# Fitting a minibinder to a methyltransferase domain

A tyrosine sits in a loop of our target, offering both an aromatic face and a hydroxyl, with arginines and hydrophobic side chains nearby. The target is a methyltransferase type 11 domain-containing protein from Pseudomonadota, and the binder is a helical protein of 93 residues. All structures and outcomes here are computed, not measured.

Target: MTEQKTSQVTQAQVATDFDNVAGDYEDKINSALAFAGREHSFYIDIKREHILRLGREHFPDLTELDVLDLGCGLGAYHPGLEGKFRELHGIDVSAQSVELAAARHPFVHYSTFDGARLPYRDGQFSIVFTVCVMHHVPPPQWTGFVAEIFRVTKAGGLVLVFEHNPYNPATQYIVKTCDIDKDAVLLRPGKLRRMFADAGFAKVETKTIISVPPAGQFLSRLDSFLGHLPFGAQYYLSGVKPPA

Starting binder: MSQEELYVFIVAYVVGKILQDAESFKQYADDSGMSAKEVARKFAAVYSFLLGPDFTKGFGVDKLDGMSDEEVLEVFRRMHRKFEREFLEKLRQ

Modelled complex:
């Protein structure tokens, strides 16, 4: 009887403590997620470096390559890419965004398109990359979108897709609080791998990225200690169009 | 506890909670390109880093290679329940 009464009091105390901590927990979550979401330029720099690194791993000389940024918006990735490729192309459905991007980055060849057919020849680009674009594409159009990526990619060429990691709570918080993304269906890495493999790409792989903000010594030690965290805020897919 | 440290605790807690469901655990392993035991090892390493090297003792993490996926998930579930308790206690301090 005494131990059962003690156990009931402990359970009630744990339930009360959980309710109190749940309030503090929610505030602490929101603060930590707001902290993680504040480093926009950090995320751009990391992804640009992945594009360059993966390009250098796949090709002997980047300066001989024609490269497409599909869904380029205002060209956020373009300043750090000047002089890295033979030609850099950016394309978006927003004529206003393309106009502003062109004013900012005169070294880039900008175009607009209808979201379906790319105004490029078959096999035009050695690298096609797209960053946080596919979750805006309606799901019935995904197969066609990937088929156009495959078409404009050169035989032996590289495709890179960057997307939000649906398992990361900071991503879930941002999507929940963002009017533009609130109805988005985030792309799971496995599904994206299957879509690109089905379109004909080989060596289709995904890797999580953006585990550690650059200002964080604790997170840097954790990454060094554990290798890559399984919790990255984003991931990239890489794939190769087979040789002819 | 720093904001960086709290961030890692929160991510480990939220993801680990989602993965208590067997279907979610399997889907996460597939999406991550990991086996069930690789997932369990990654979380064990994170929990040990956050709460100390003795955290995982007694769960059989060193014997995961001999377990079925169902047994691995049960090891993971037990680790996460301990992690949740200790994390929530840490928040009260």
């Amino acid at each position: 009887m005494t131990e059962q009464k003690t156990s009931q009091v402990t359970q009630a105390q744990v339930a009360t403590d959980f309710d109190n901590v749940a309030g503090d927990y929610e505030d602490k979550i929101n603060s930590a997620l707001a902290f993680a979401g504040r480093e926009h330029s950090f995320y751009i720099d990391i992804k640009r470096e992945h594009i360059l690194r993966l390009g250098r791993e796949h090709f002997p000389d980047l300066t001989e390559l024609d490269v497409l940024d599909l869904g380029c918006g205002l060209g956020a990735y373009h300043p750090g890419l000047e002089g890295k490729f033979r030609e850099l192309h950016g394309i978006d459905v927003s004529a206003q965004s393309v106009e502003l991007a062109a004013a900012r980055h005169p070294f880039v060849h900008y175009s607009t398109f209808d979201g379906a057919r790319l105004p490029y020849r078959d096999g035009q680009f050695s690298i096609v990359f797209t960053v946080c674009v596919m979750h805006h594409v309606p799901p019935p159009q995904w197969t066609g979108f990937v088929a156009e990526i495959f078409r404009v990619t050169k035989a032996g060429g590289l495709v890179l897709v960057f997307e939000h990691n649906p398992y990361n709570p900071a991503t879930q918080y941002i999507v929940k609080t963002c009017d533009i993304d609130k109805d988005a269906v985030l792309l799971r890495p496995g599904k994206l791998r299957r879509m690109f493999a089905d379109a004909g790409f080989a060596k289709v792989e995904t890797k999580t990225i953006i585990s550690v903000p650059p200002a964080g010594q604790f997170l840097s030690r954790l990454d060094s200690f554990l290798g890559h965290l399984p919790f990255g805020a984003q991931y990239y897919l890489s794939g190769v169009k087979p040789p002819a | 506890m720093s904001q960086e440290e709290l961030y890692v605790f929160i991510v480990a807690y939220v993801v680990g909670k989602i993965l208590q469901d067997a279907e979610s655990f399997k889907q996460y392993a597939d999406d991550s390109g990991m086996s069930a035991k690789e997932v369990a090892r990654k979380f064990a390493a994170v929990y040990s880093f956050l709460l100390g090297p003795d955290f995982t003792k007694g769960f059989g993490v060193d014997k995961l290679d001999g377990m079925s996926d169902e047994e691995v998930l049960e090891v993971f579930r037990r680790m996460h329940r301990k992690f949740e308790r200790e994390f929530l206690e840490k928040l009260r301090q």

## 1. Y28M, F87V and L91D

What happens when three bulky side chains are replaced? Binder Tyr28 packs against that tyrosine, target Tyr167, and hydrogen-bonds to the backbone of target Pro230. Binder Leu91 lies on target Val21 and Tyr25, while binder Phe87 has no steady partner.

The variant is predicted to bind more weakly. Met28 keeps the packing without the hydrogen bond, Val87 stays unengaged, and Asp91 only grazes Tyr25. A charge probably suits that hydrophobic patch poorly, though no substitution is isolated.

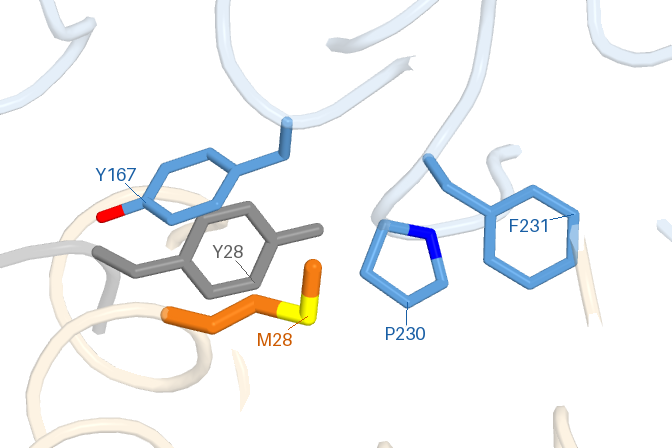
Y28M beside target Tyr167 and Pro230, with the old side chain gray, the new one orange and target residues blue. In every panel, a dashed line is a polar contact in that particular model; some don't hold up in repeat predictions, and the text doesn't count them.

## 2. K42R

Binder Lys42 hydrogen-bonds to the backbone of target His228. What does arginine do in its place?

Predicted binding is about the same, and the start remains the running best. Arg42 keeps that bond and also engages the histidine side chain, so extra contacts need not bring a gain.

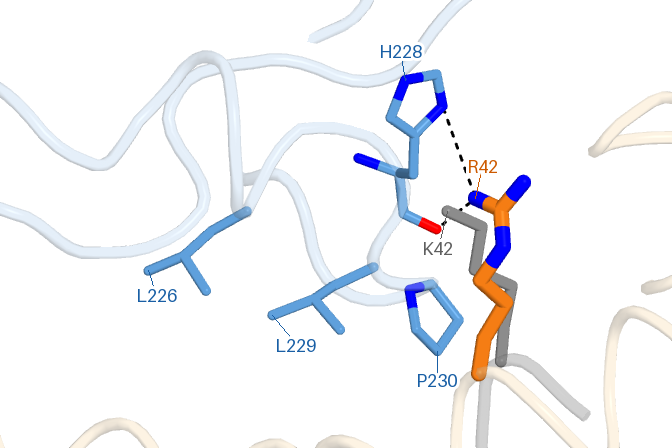
K42R near target His228 and Pro230.

## 3. E4F

How does a ring compare with binder Glu4, which touches target Gly216 and Leu219 and hydrogen-bonds to the glycine's backbone?

The substitution is predicted to weaken binding. Phe4 packs against target Val212, Leu222 and Leu226, but the hydrogen bond goes, and binder Val8 loses Leu222. The ring may compete with its neighbour for space.

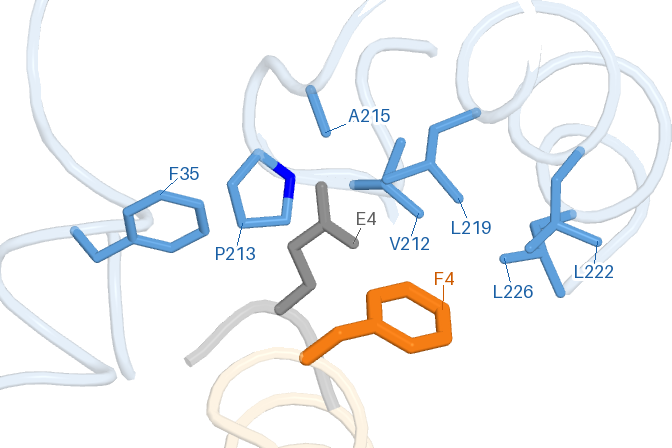
E4F among target Val212, Leu219, Leu222 and Leu226.

## 4. V8L, G33Q and K42R

Binder Val8 rests on target Phe218, Leu219 and Leu222, binder Gly33 has no steady contact, and binder Lys42 holds the target's His228 backbone. What if all three grow?

This variant is predicted to bind more tightly, and all three substitutions enter the running best. Gln33 packs on target Arg193 and hydrogen-bonds to target Thr206. Leu8 only brushes target Ser211 and Val212, and Arg42 keeps the backbone bond. Since K42R alone changed little, the glutamine's new reach is a plausible cause, although V8L may contribute.

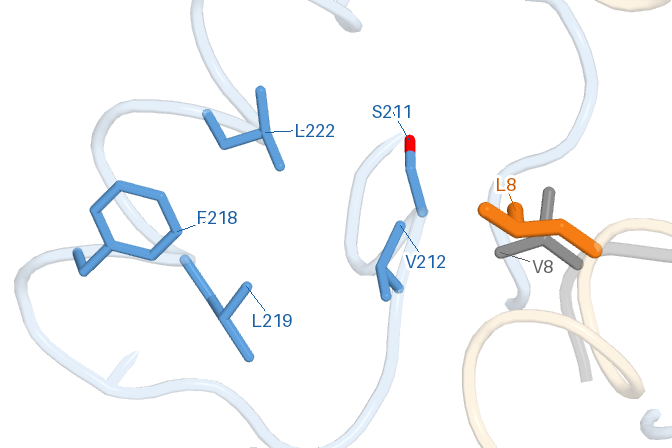
V8L with target Ser211, Val212, Phe218, Leu219 and Leu222.

## 5. L6E and V14I

Binder Leu6 leans on target Lys28, and binder Val14 on the target's Val14 and Pro169. How do an acid and a larger branched residue fare?

Predicted binding is weaker. Glu6 hardly reaches the lysine and forms no salt bridge, while Ile14 keeps the same partners. Leucine may fit the lysine's hydrocarbon stem better, but crowding at position 14 is also possible.

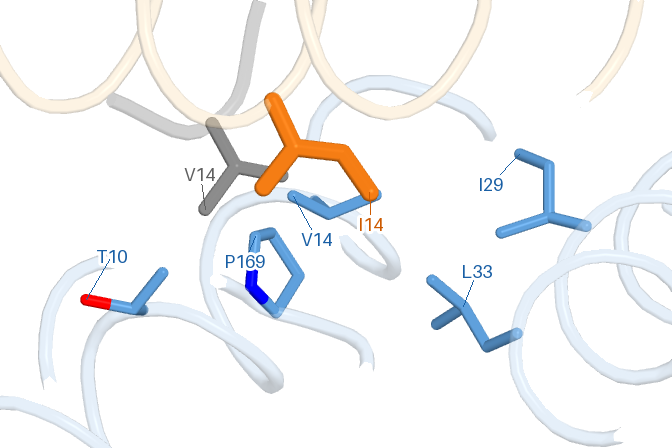
V14I near target Val14 and Pro169.

## 6. Y7S and K17R

Binder Tyr7 packs on target Ala36 and Pro213 and hydrogen-bonds to target Asn168; binder Lys17 pairs with target Asp17. What follows if each keeps its hydroxyl or charge but changes shape?

The variant is predicted to bind far worse. Arg17 preserves the salt bridge, but Ser7 trades the tyrosine's contacts for a bond to the target's Ala32 backbone. Serine is probably too short to fill the space or reach Asn168.

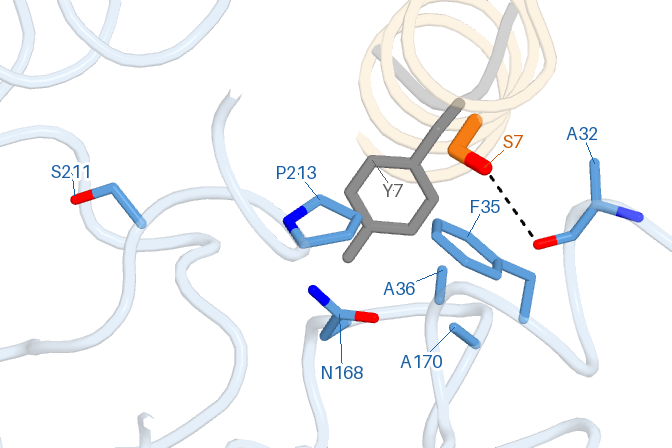
Y7S near target Ala32, Ala36, Asn168 and Pro213.

## 7. Q27P, D31N and R92S

Binder Asp31 forms a salt bridge with target Arg188 and hydrogen bonds with target Tyr167, Gly190 and Arg193. Binder Gln27 also touches Arg188, and binder Arg92 skims target Asn20. What comes of replacing them together?

Predicted binding is much weaker, and the binder cannot be placed with confidence. Asparagine lacks the charge for the salt bridge, and proline may disrupt the second helix; either could be responsible.

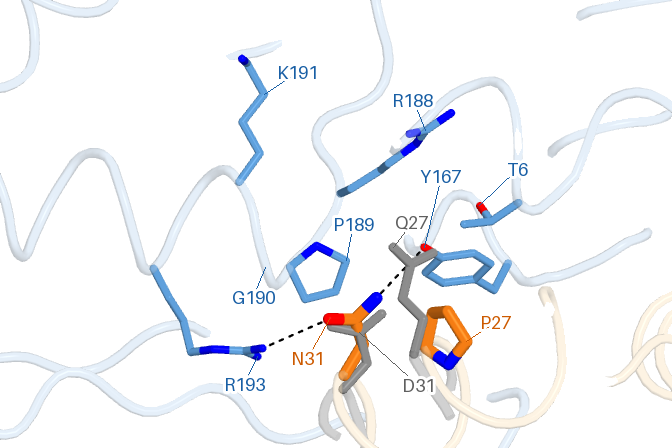
D31N and Q27P by target Tyr167, Arg188, Gly190 and Arg193.

## 8. L8F, V14L and L91Y

What do larger side chains do at these positions? Binder Leu8 brushes target Ser211 and Val212, binder Val14 meets the target's Val14 and Pro169, and binder Leu91 covers target Phe18, Val21 and Tyr25.

The variant is predicted to bind worse, and its pose shifts. Phe8 finds a hydrophobic cluster including target Leu222 and Phe231, but Leu14 retains only Pro169 and Tyr91 only Tyr25. Added bulk may push the binder out of register.

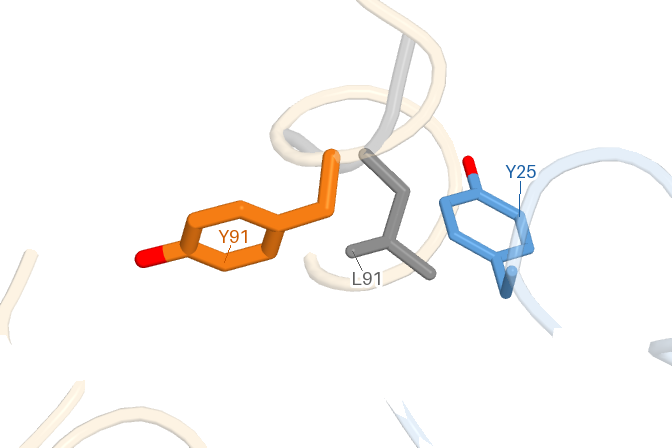
L91Y beside target Tyr25, with the old binder overlaid on the new pose.

## 9. E4Q, Y28F and D30N

Binder Glu4 now touches target Val212, binder Tyr28 bonds to the target's Pro230 backbone, and binder Asp30 pairs with target Arg194. What if two charges and a hydroxyl go?

Predicted binding hardly changes, and the running best stays. Gln4 gains bonds to the backbone of target Pro213 and Pro214. Phe28 still packs on target Tyr167 and Pro230 without the bond, and Asn30 loses the salt bridge. These effects may be small, or may cancel.

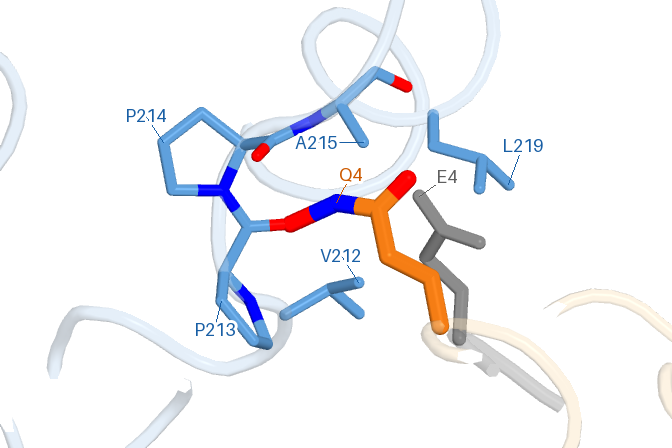
E4Q beside target Val212, Pro213 and Pro214.

## 10. Y7F and A12E

Binder Tyr7 bonds to target Asn168, and binder Ala12 lightly touches target Phe231. What happens when one loses its hydroxyl and the other gains a charge?

The pair is predicted to weaken binding greatly. The pose shifts, Phe7 moves to target Phe218, Leu219 and Leu222, and Glu12 finds no lasting partner. The hydroxyl may have positioned the first helix, though an acid near Phe231 could also dislodge it.

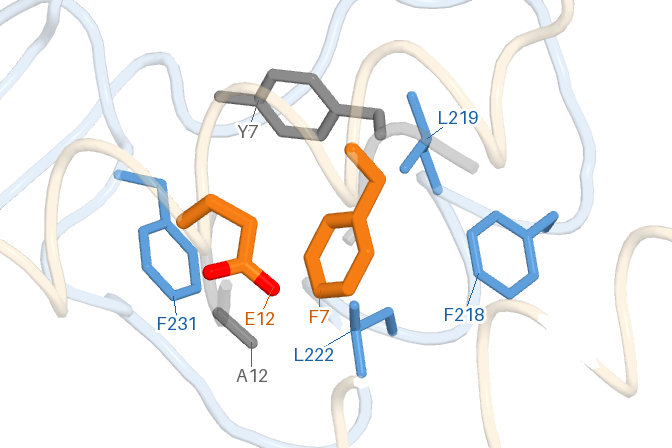
Y7F and A12E with target Phe218, Leu219, Leu222 and Phe231, the old binder overlaid on the new pose.

## 11. I18Q

Binder Ile18 packs against target Thr10. How does a polar side chain do here?

Predicted binding is stronger, and Gln18 joins the running best. It packs on target Tyr167 and hydrogen-bonds to that residue's backbone and to target Gln172. This lone substitution earns the credit, probably because its amide satisfies polar groups that isoleucine cannot.

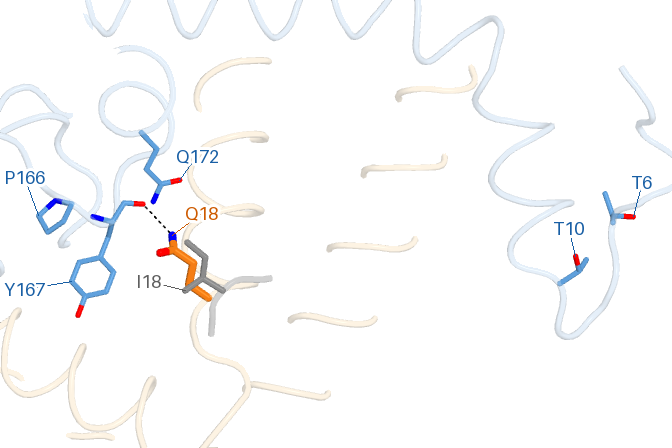
I18Q among target Thr10, Tyr167 and Gln172.

## 12. Q18I, L88I and L91D

Binder Gln18 has the bonds just described, binder Leu88 touches target Phe18, and binder Leu91 lies on target Val21 and Tyr25. What if all three change?

The variant is predicted to bind far more weakly, in a shifted pose. Ile18 moves to the target's Val14 and Asp17, Ile88 only grazes Tyr25, and Asp91 gives up Val21 while pairing with target Lys28. Undoing I18Q probably explains part of the loss, and poorer packing by the last helix may add to it.

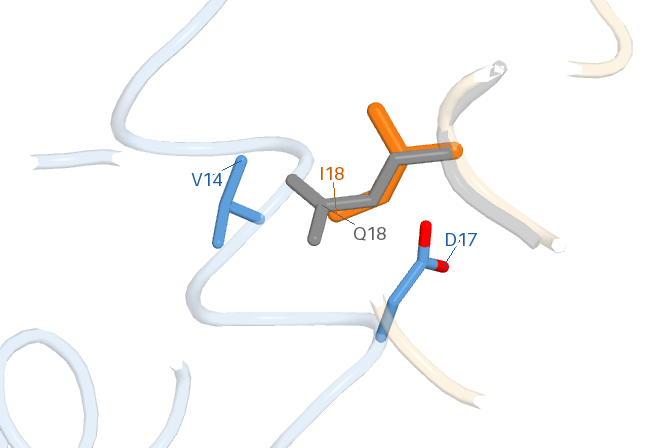
Q18I near target Val14 and Asp17, with the old binder overlaid on the new pose.

## 13. L19Q, S32K and L88G

Binder Leu19 skims target Tyr167, binder Ser32 sits against target Pro230, and binder Leu88 meets target Phe18. What do an amide, a lysine and a glycine bring?

Predicted binding is far weaker, with no reliable placement, so contacts cannot explain it. Lysine might crowd Pro230, or losing the leucines might loosen the binder's fold.

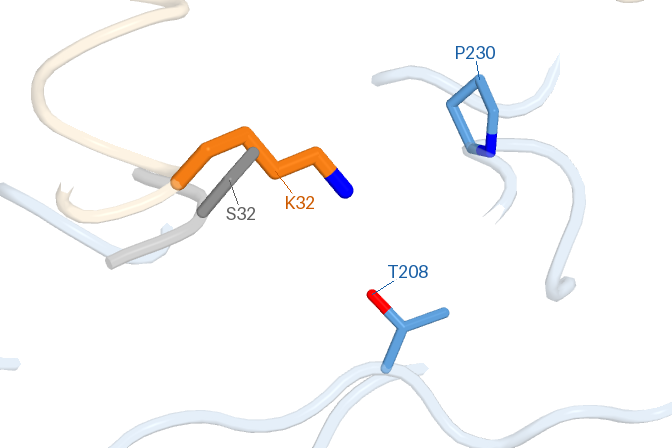
S32K near target Thr208 and Pro230.

## 14. V15I and Y28F

What if one residue gains a methyl group and another loses a hydroxyl? Binder Val15 packs on target Tyr167 and Phe231, and binder Tyr28 on Tyr167 and target Pro230, bonding to the proline's backbone.

The variant is predicted to bind better and becomes the running best. Ile15 adds contact with target Asn168, while Phe28 keeps the packing without the bond. Y28F was part of an unchanged result earlier, so fuller packing by isoleucine is the likelier cause, though it is not isolated.

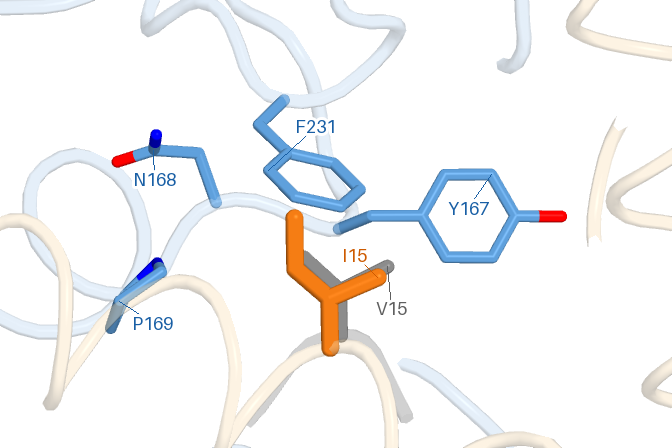
V15I among target Tyr167, Asn168 and Phe231.

## 15. V46R and F49M

Binder Val46 contacts target Leu229 and Phe231, and binder Phe49 contacts target Phe218 and Leu222. How do flexible side chains compare?

These substitutions are predicted to weaken binding. Arg46 keeps only Phe231, and Met49 makes no steady contact. This greasy surface probably prefers uncharged side chains with firm shapes.

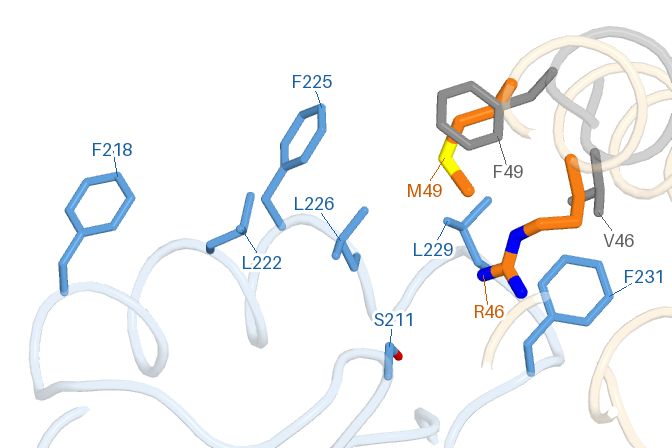
V46R and F49M facing target Phe218, Leu222, Leu229 and Phe231.

## 16. Y13N, D31W and K90R

Binder Tyr13 packs on target Asp17 and Phe18, binder Asp31 links target Tyr167 with Arg188, and binder Lys90 grazes target Tyr25. What do their replacements do?

The variant is predicted to bind much worse, and no trustworthy pose emerges. Tryptophan cannot reproduce the aspartate's polar network, a likely cause, although losing the Tyr13 ring may matter too.

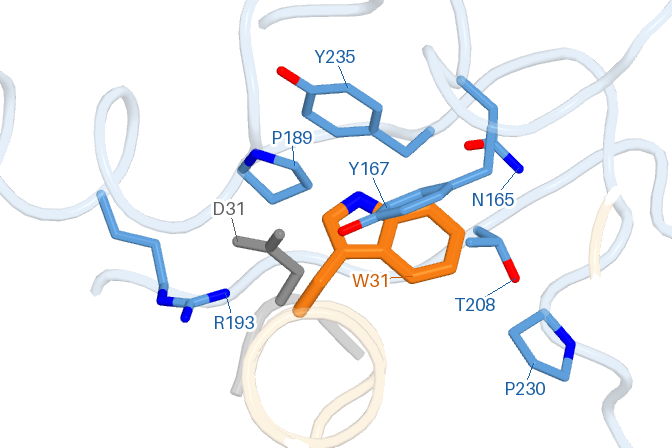
D31W near target Tyr167, Pro189 and Arg193.

## What does this target want?

The best design is the variant from trial 14, carrying V8L, V15I, I18Q, Y28F, G33Q and K42R. Its interface is confidently modelled, and it is predicted to bind far more tightly than the start.

Final binder: MSQEELYLFIVAYVIGKQLQDAESFKQFADDSQMSAKEVARRFAAVYSFLLGPDFTKGFGVDKLDGMSDEEVLEVFRRMHRKFEREFLEKLRQ

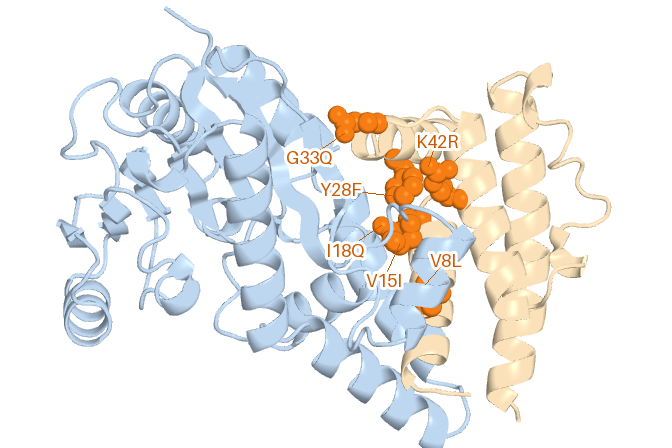
The final complex, with the target pale blue, the binder pale orange and side chains that differ from the start as orange spheres.

The predictions favor surrounding target Tyr167 with both packing and hydrogen bonds: on the binder, isoleucine at 15, glutamine at 18, an aromatic ring at 28 and aspartate at 31, which also pairs with target Arg188. They favor binder Tyr7 reaching target Asn168 and binder Gln33 reaching the target's Thr206 backbone. Only Gln18 has a gain shown in isolation; the other preferences are inferred from combined substitutions.

Hydrophobic side chains suit the flanks, with binder Val46 and Phe49 on the patch from target Phe218 to Phe231, and binder Leu91 on target Val21 and Tyr25. Binder position 42 accepts lysine or arginine. The predictions discourage charges at binder positions 46 and 91, phenylalanine at 4, extra bulk at 14, and replacing Tyr7 or Asp31.